The target is ketosteroid isomerase from Pseudomonadota. Its binding site combines a loop and a neighboring stretch of strand with nearby helix residues, offering hydrophobic side chains, acidic groups and exposed backbone.

Target sequence: MTSDEQLIRRLYDGFNQRDMEGVLVALADDVAWANGMEGTHIHGRDAVREYWTYQWSVIDPSVEPLSFAQSDDGSTIVEVHQIVRDLQGQVLLDEVIHHAFVVQGGRVQRFDIVGPSELKNVSY

The binder is a 121-residue nanobody, numbered sequentially along its chain rather than by an antibody scheme.

Starting sequence: EVQLVESGGGLVQAGGFLRLSCELRGSIASLYLMAWFRQAPGKEREFVAGMQGNTAYAEFVKGRFTISRDNAKSTVYLQMSSLKPEDTAIYFCARAPLGARITDPSSYRYWGRGTQVTVSS

Co-folded model of the target and the binder:
């Protein structure tokens, strides 16, 4: 298990436990983070804090990493089982998706949500 | 860049069928609330059907239309049957975050350009 994989596992664990500050310290100050709710990127820890604060007020997501792969460009590709519930517990989404992380200096520099078309050129 | 591309509209006789398609490009449709709205001439855009885990239908179309999706193609469908002249409208595909209010058009940030459905008597 690589140090990047360990960092990413801690990030998912913290996210699932709603440990805002524990997750934010894993991010670079100028992190680029995919806003899965809008489909754009947001920048910086303060923006990520605001995004998750809002997200957790309207939905109850959970993420479980299933497998890790390394890309030739240095990104870590994670196969993720994501379950999203509304605040009453009704399942809104139960899917396997892919995440991409760029880790630099022991911190996440970039996070992307990767679609099936982006994965068809990856043989790992 | 998120793009929603509708297709499948056309001219059909009353009692007929159409299947509308909405391909979501640049994003994964299953991660979002996806919906169909329609707008007839001189009328406001109105909710038809939506999907985010469970499905929801406007009361006036319930039982005649079915929303579904194909995650591999990132495509949402509206299967329309027993079509009536009153169903004549431009049909729009729209996307909102999970947990948004399904029937409220202001919840939807991304819209397709629409596909015309014309039902002749």

All structures and effects here come from computation, not from experiment. Each mutant is compared with the parent sequence, meaning the best design up to that point.

## Ile28Tyr

As a result of Ile28Tyr, the binder gains predicted affinity. In CDR1, isoleucine rests against target Gly115, whereas the larger tyrosine also reaches Ile113 and Pro116. Binder Ser27 adds a hydrogen bond to the backbone of target Gly39. The broader contact probably helps, and this mutant becomes the parent sequence.

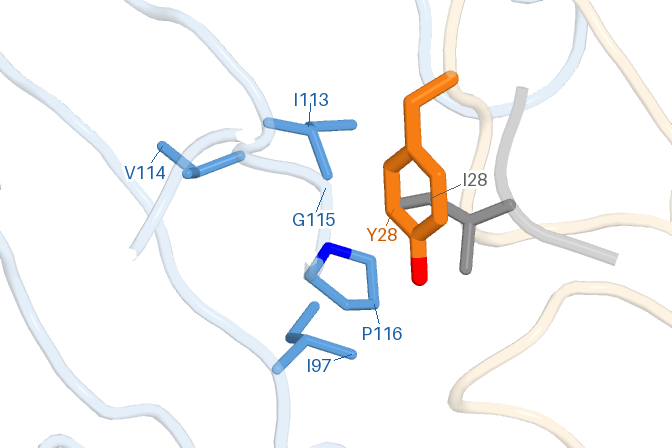
Ile28Tyr near target Ile113, Gly115 and Pro116, with the old binder laid onto the new pose, the old side chain gray, the new one orange and target residues blue. Throughout, dashed lines are the polar contacts of just the one model drawn; only those that persist from model to model count as bonds in the text.

## Ala29Gly + Gln52Asn

The bottom line on Ala29Gly + Gln52Asn is improved predicted binding. Position 29 in CDR1 only grazes the target before and after, while the shorter amide at 52 in CDR2 eases away from target Leu92. Binder Val2, Ser30 and Leu31 gain contacts with target Gly39, Gln82 and Ile59, respectively, although Tyr28 leaves target Ile113 and Arg95 loses its bond to target Glu38. Smaller residues may let the loops resettle, but neither mutation can be credited alone. Both are carried forward.

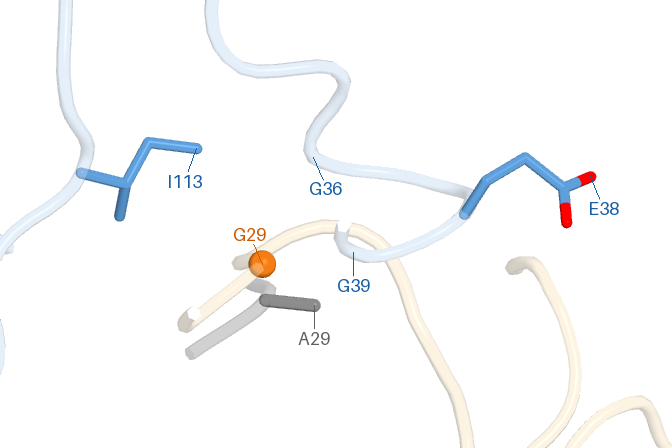
Ala29Gly beside target Gly36, Glu38, Gly39 and Ile113.

## Ser30Ala + Leu98Gly

In the mutant Ser30Ala + Leu98Gly, predicted affinity falls far below that of the parent sequence. Binder Ser30 hydrogen-bonds to target Gln82, and Leu98 in CDR3 sits against target Ile59, Val84, Leu92 and Leu93. The mutant yields no reliable complex. Losing either the hydroxyl or the hydrophobic side chain could be responsible.

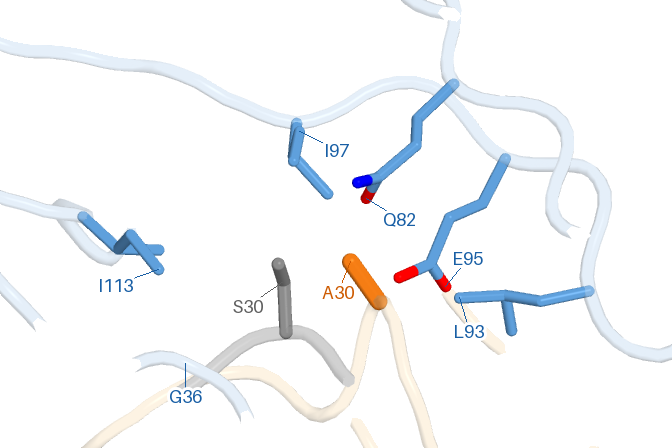
Ser30Ala near target Gly36, Gln82, Glu95 and Ile113.

## Gly53Asp

With Gly53Asp, modeled binding comes out stronger than for the parent sequence. This CDR2 position keeps its backbone pairing with target Leu92. Aspartate adds packing against Leu92 and Leu93 and a hydrogen bond to the backbone of target Asp94. These gains apparently outweigh contacts lost by binder Ser30 and Leu31, including Ser30's backbone bond with target Gly36. The mutation is kept.

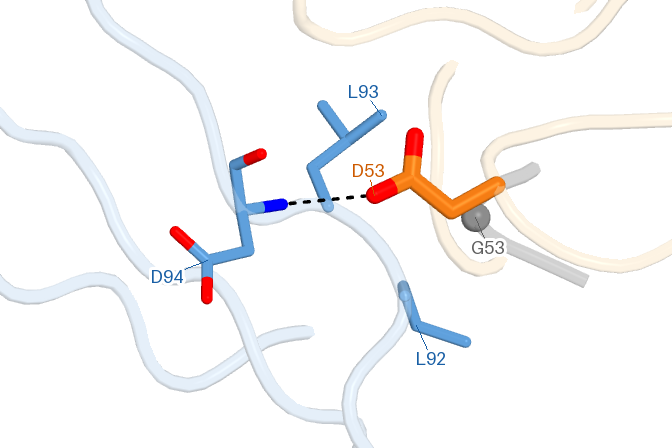
Gly53Asp alongside target Leu92, Leu93 and Asp94.

## Arg95Lys + Tyr110Leu

Modeling suggests that Arg95Lys + Tyr110Leu greatly loosens binding. In the parent sequence, these CDR3 residues hydrogen-bond to the target loop's backbone, Arg95 at Gly36 and Tyr110 at Glu38. Lysine keeps the charge but has less reach, and leucine has no hydroxyl. The hold on that loop may suffer, though the mutant's placement is too uncertain to tell.

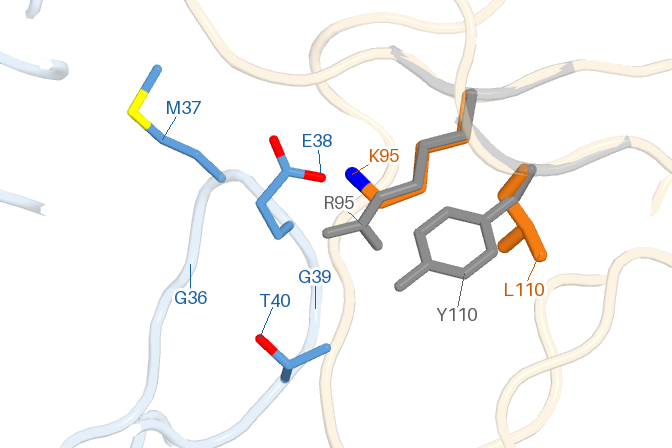
Arg95Lys + Tyr110Leu laid onto the parent's pose, beside target Gly36 through Thr40.

## Tyr28His

As a result of Tyr28His, predicted affinity is essentially neither gained nor lost. By now binder Tyr28 only brushes target Gly36, while histidine lies against target Gly115. This lightly engaged position seems to accept either ring. Tyrosine stays.

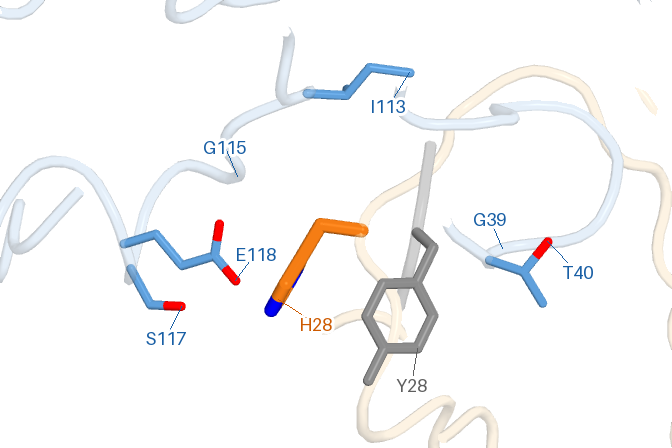
Tyr28His near target Gly39, Ile113 and Gly115.

## Gly29Leu

The bottom line on Gly29Leu is much poorer predicted binding. Binder Gly29 lies just within reach of target Gly36 and Ile113, and with leucine no dependable binding arrangement emerges. There is probably too little room for a bulky side chain, or CDR1 needs glycine's backbone freedom.

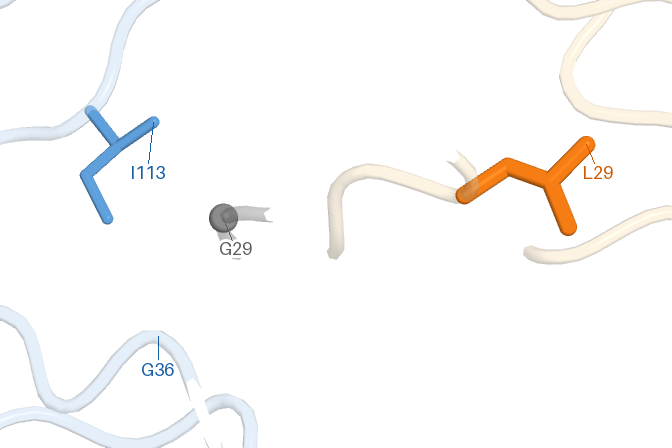
Gly29Leu laid onto the parent's pose, near target Gly36 and Ile113.

## Arg95Gln

In the mutant Arg95Gln, computed affinity decreases relative to the parent sequence. Arginine's hydrogen bond to the backbone of target Gly36 disappears, and the shorter, neutral glutamine merely skims target Glu38. Binder Ser30 regains its backbone bond with Gly36, but this apparently cannot replace arginine's long-reaching donor group.

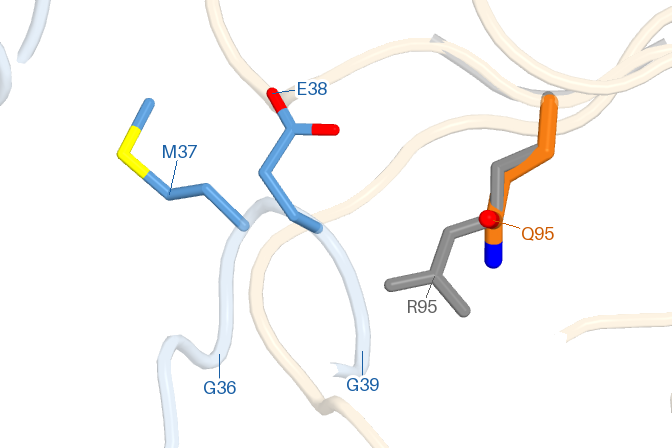
Arg95Gln beside target Gly36, Met37, Glu38 and Gly39.

## Gly99Val

With Gly99Val, predicted binding comes out weaker than for the parent sequence. This CDR3 glycine lightly touches target Val58, Ile59 and Leu92. Valine packs against Val58, and binder Ser30 recovers contacts with target Gly36 and Ile113. These added contacts do not explain the loss.

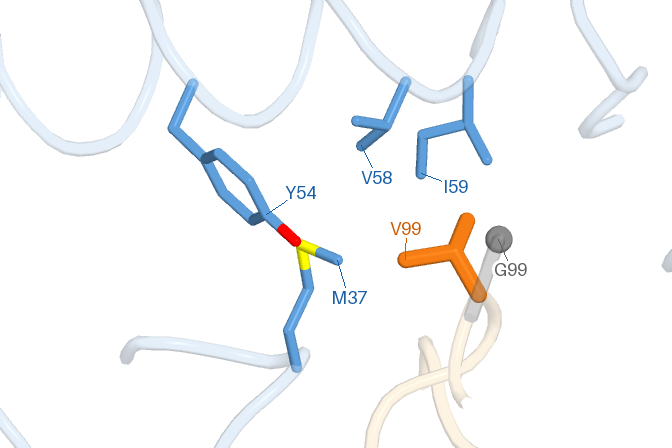
Gly99Val near target Met37, Tyr54, Val58 and Ile59.

## Pro97Lys

Modeling suggests that Pro97Lys sharply loosens binding. Proline in CDR3 rests on target Met37, whereas the lysine mutant cannot be placed with confidence. Exchanging a rigid, nonpolar ring for a flexible, charged chain plausibly disturbs both that contact and the loop's shape.

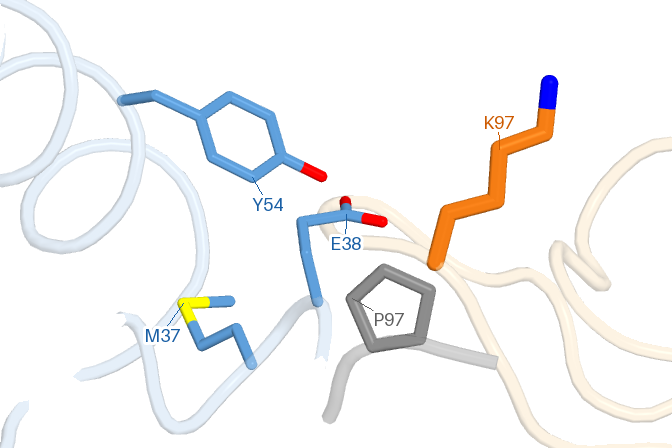
Pro97Lys laid onto the parent's pose, near target Met37, Glu38 and Tyr54.

## Gly29Met

As a result of Gly29Met, a great deal of predicted affinity is lost. Where glycine sits close to target Gly36 and Ile113, methionine gives no trustworthy complex. It is unbranched and flexible yet fares like leucine, which suggests that bulk, or the loss of glycine itself, matters more than side-chain shape.

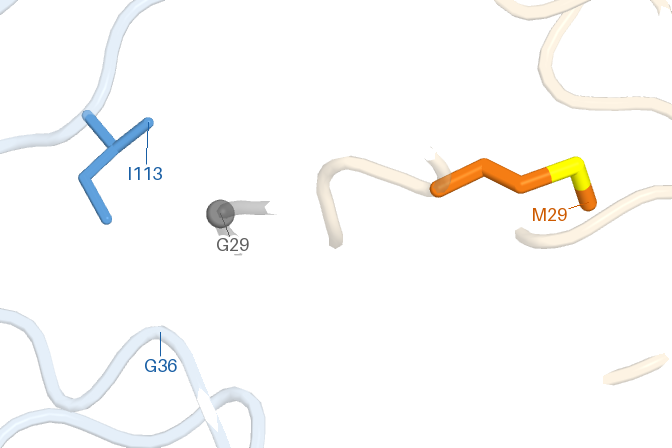
Gly29Met laid onto the parent's pose, near target Gly36 and Ile113.

## Asn54Phe

The bottom line on Asn54Phe is far poorer computed binding. Asparagine in CDR2 hydrogen-bonds to the backbone of target Val91. A phenyl ring cannot make that bond and may also be hard to accommodate, but the mutant's structure is too uncertain to show this.

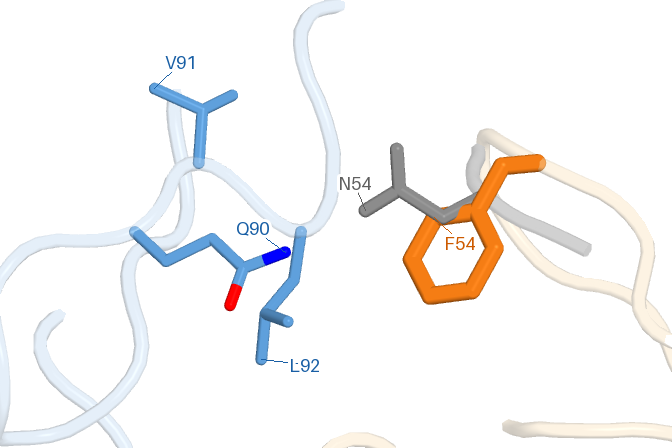
Asn54Phe beside target Gln90, Val91 and Leu92.

## Asn52Ile

In the mutant Asn52Ile, predicted affinity drops steeply relative to the parent sequence. Asparagine now packs against target Leu92, whereas isoleucine, though more hydrophobic, hardly meets it. Binder Leu98 also loses Leu92, and binder Asn54 loses its bond to target Val91. The branched side chain may unsettle how its neighbors meet the target.

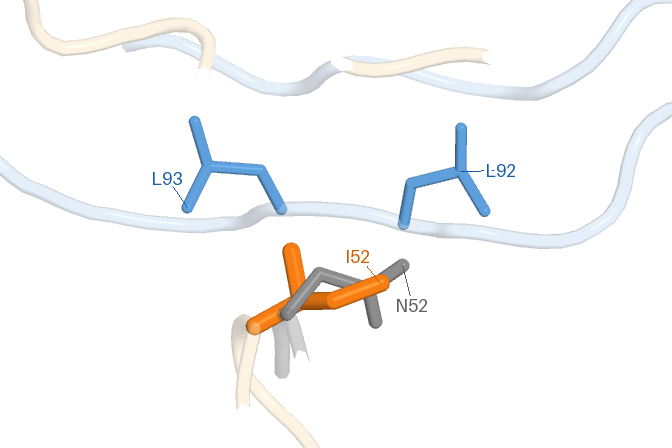
Asn52Ile beside target Leu92 and Leu93.

## Tyr28Ile + Gly29Ala

With Tyr28Ile + Gly29Ala, which restores the starting CDR1, modeled binding comes out weaker. Isoleucine meets target Ile113 in place of tyrosine's faint contact with Gly36, and position 29 still only grazes the target. Binder Ser30 and Arg95 regain contacts, while Val2 leaves target Gly39. The contacts give no clear explanation, and the two mutations' effects cannot be separated here.

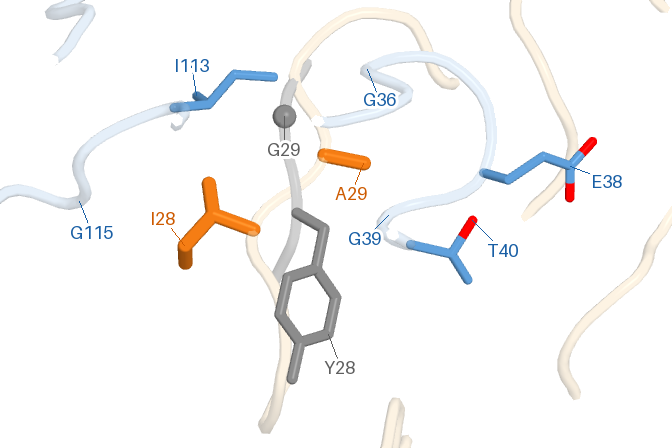
Tyr28Ile + Gly29Ala near target Gly36, Gly39, Ile113 and Gly115.

## Asn54Ser

The modeled complex suggests that Asn54Ser loosens binding. The bond to target Val91 disappears and serine finds no lasting contact, although binder Ser30 again pairs with target Gly36. Taken with phenylalanine, this suggests that position 54 needs both polarity and sufficient reach.

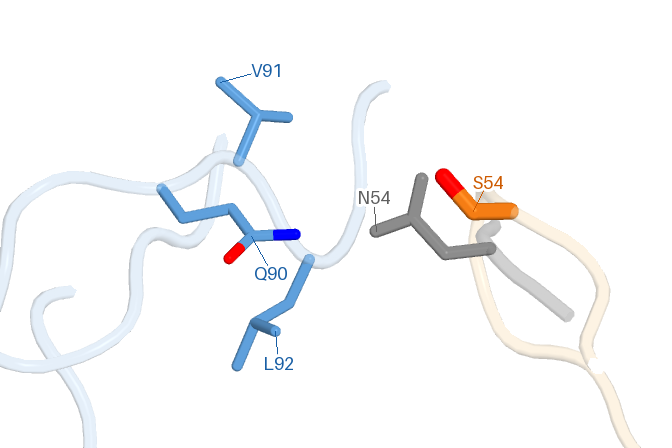
Asn54Ser beside target Gln90, Val91 and Leu92.

## Arg95Gly + Pro97Val

As a result of Arg95Gly + Pro97Val, much predicted affinity is lost. The mutant lacks both the arginine that bonds to target Gly36 and the proline that rests on Met37, and no convincing complex emerges. Each position is sensitive when mutated alone, so both may contribute.

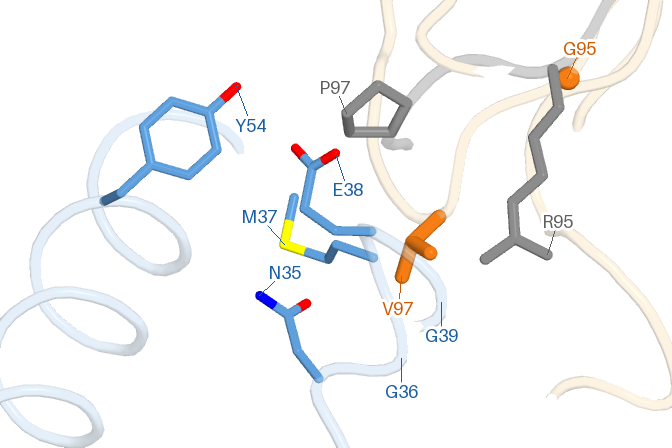
Arg95Gly + Pro97Val laid onto the parent's pose, near target Gly36, Met37, Glu38 and Tyr54.

## The final design and the target's preferences

The best design carries Ile28Tyr + Ala29Gly + Gln52Asn + Gly53Asp. It is predicted to bind far better than the start, with moderate confidence in the modeled interface.

Final sequence: EVQLVESGGGLVQAGGFLRLSCELRGSYGSLYLMAWFRQAPGKEREFVAGMNDNTAYAEFVKGRFTISRDNAKSTVYLQMSSLKPEDTAIYFCARAPLGARITDPSSYRYWGRGTQVTVSS

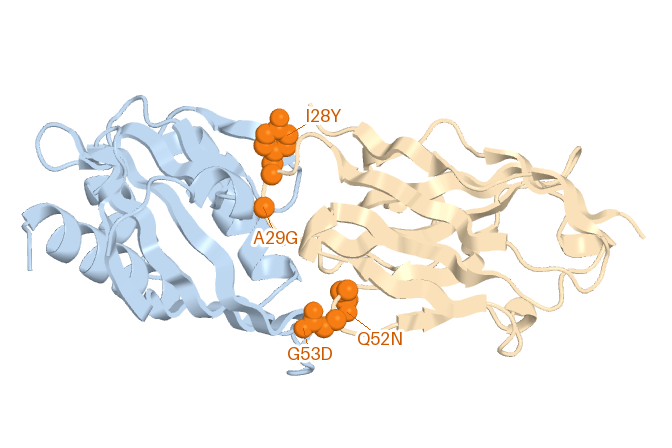
The whole final complex, with the target pale blue, the binder pale orange and side chains that differ from the start as orange spheres.

The predictions favor a binder that hydrogen-bonds to two stretches of target backbone and packs against the hydrophobic residues beside them. Along target Val91 to Asp94, this means compact polar side chains in CDR2 (Asn52, Asp53 and Asn54), with binder Leu98 covering target Val84, Leu92 and Leu93. At target Gly36 to Glu38, it means a long donor at binder Arg95, a rigid ring at Pro97 and a polar aromatic at Tyr110. Binder Leu31 also holds this loop, Arg109 forms a salt bridge with target Glu38, and Ser30 bonds to target Gln82 and Glu95. The case for Ser30, Leu98 and Tyr110 rests on contacts and double mutants, while Leu31 and Arg109 are untested.

The predictions also favor tyrosine or histidine at binder position 28 and glycine at 29 and 99. They disfavor bulk at 29, the hydrophobic replacements tried at 52 and 54, shorter side chains at 54 and 95, and lysine at 97.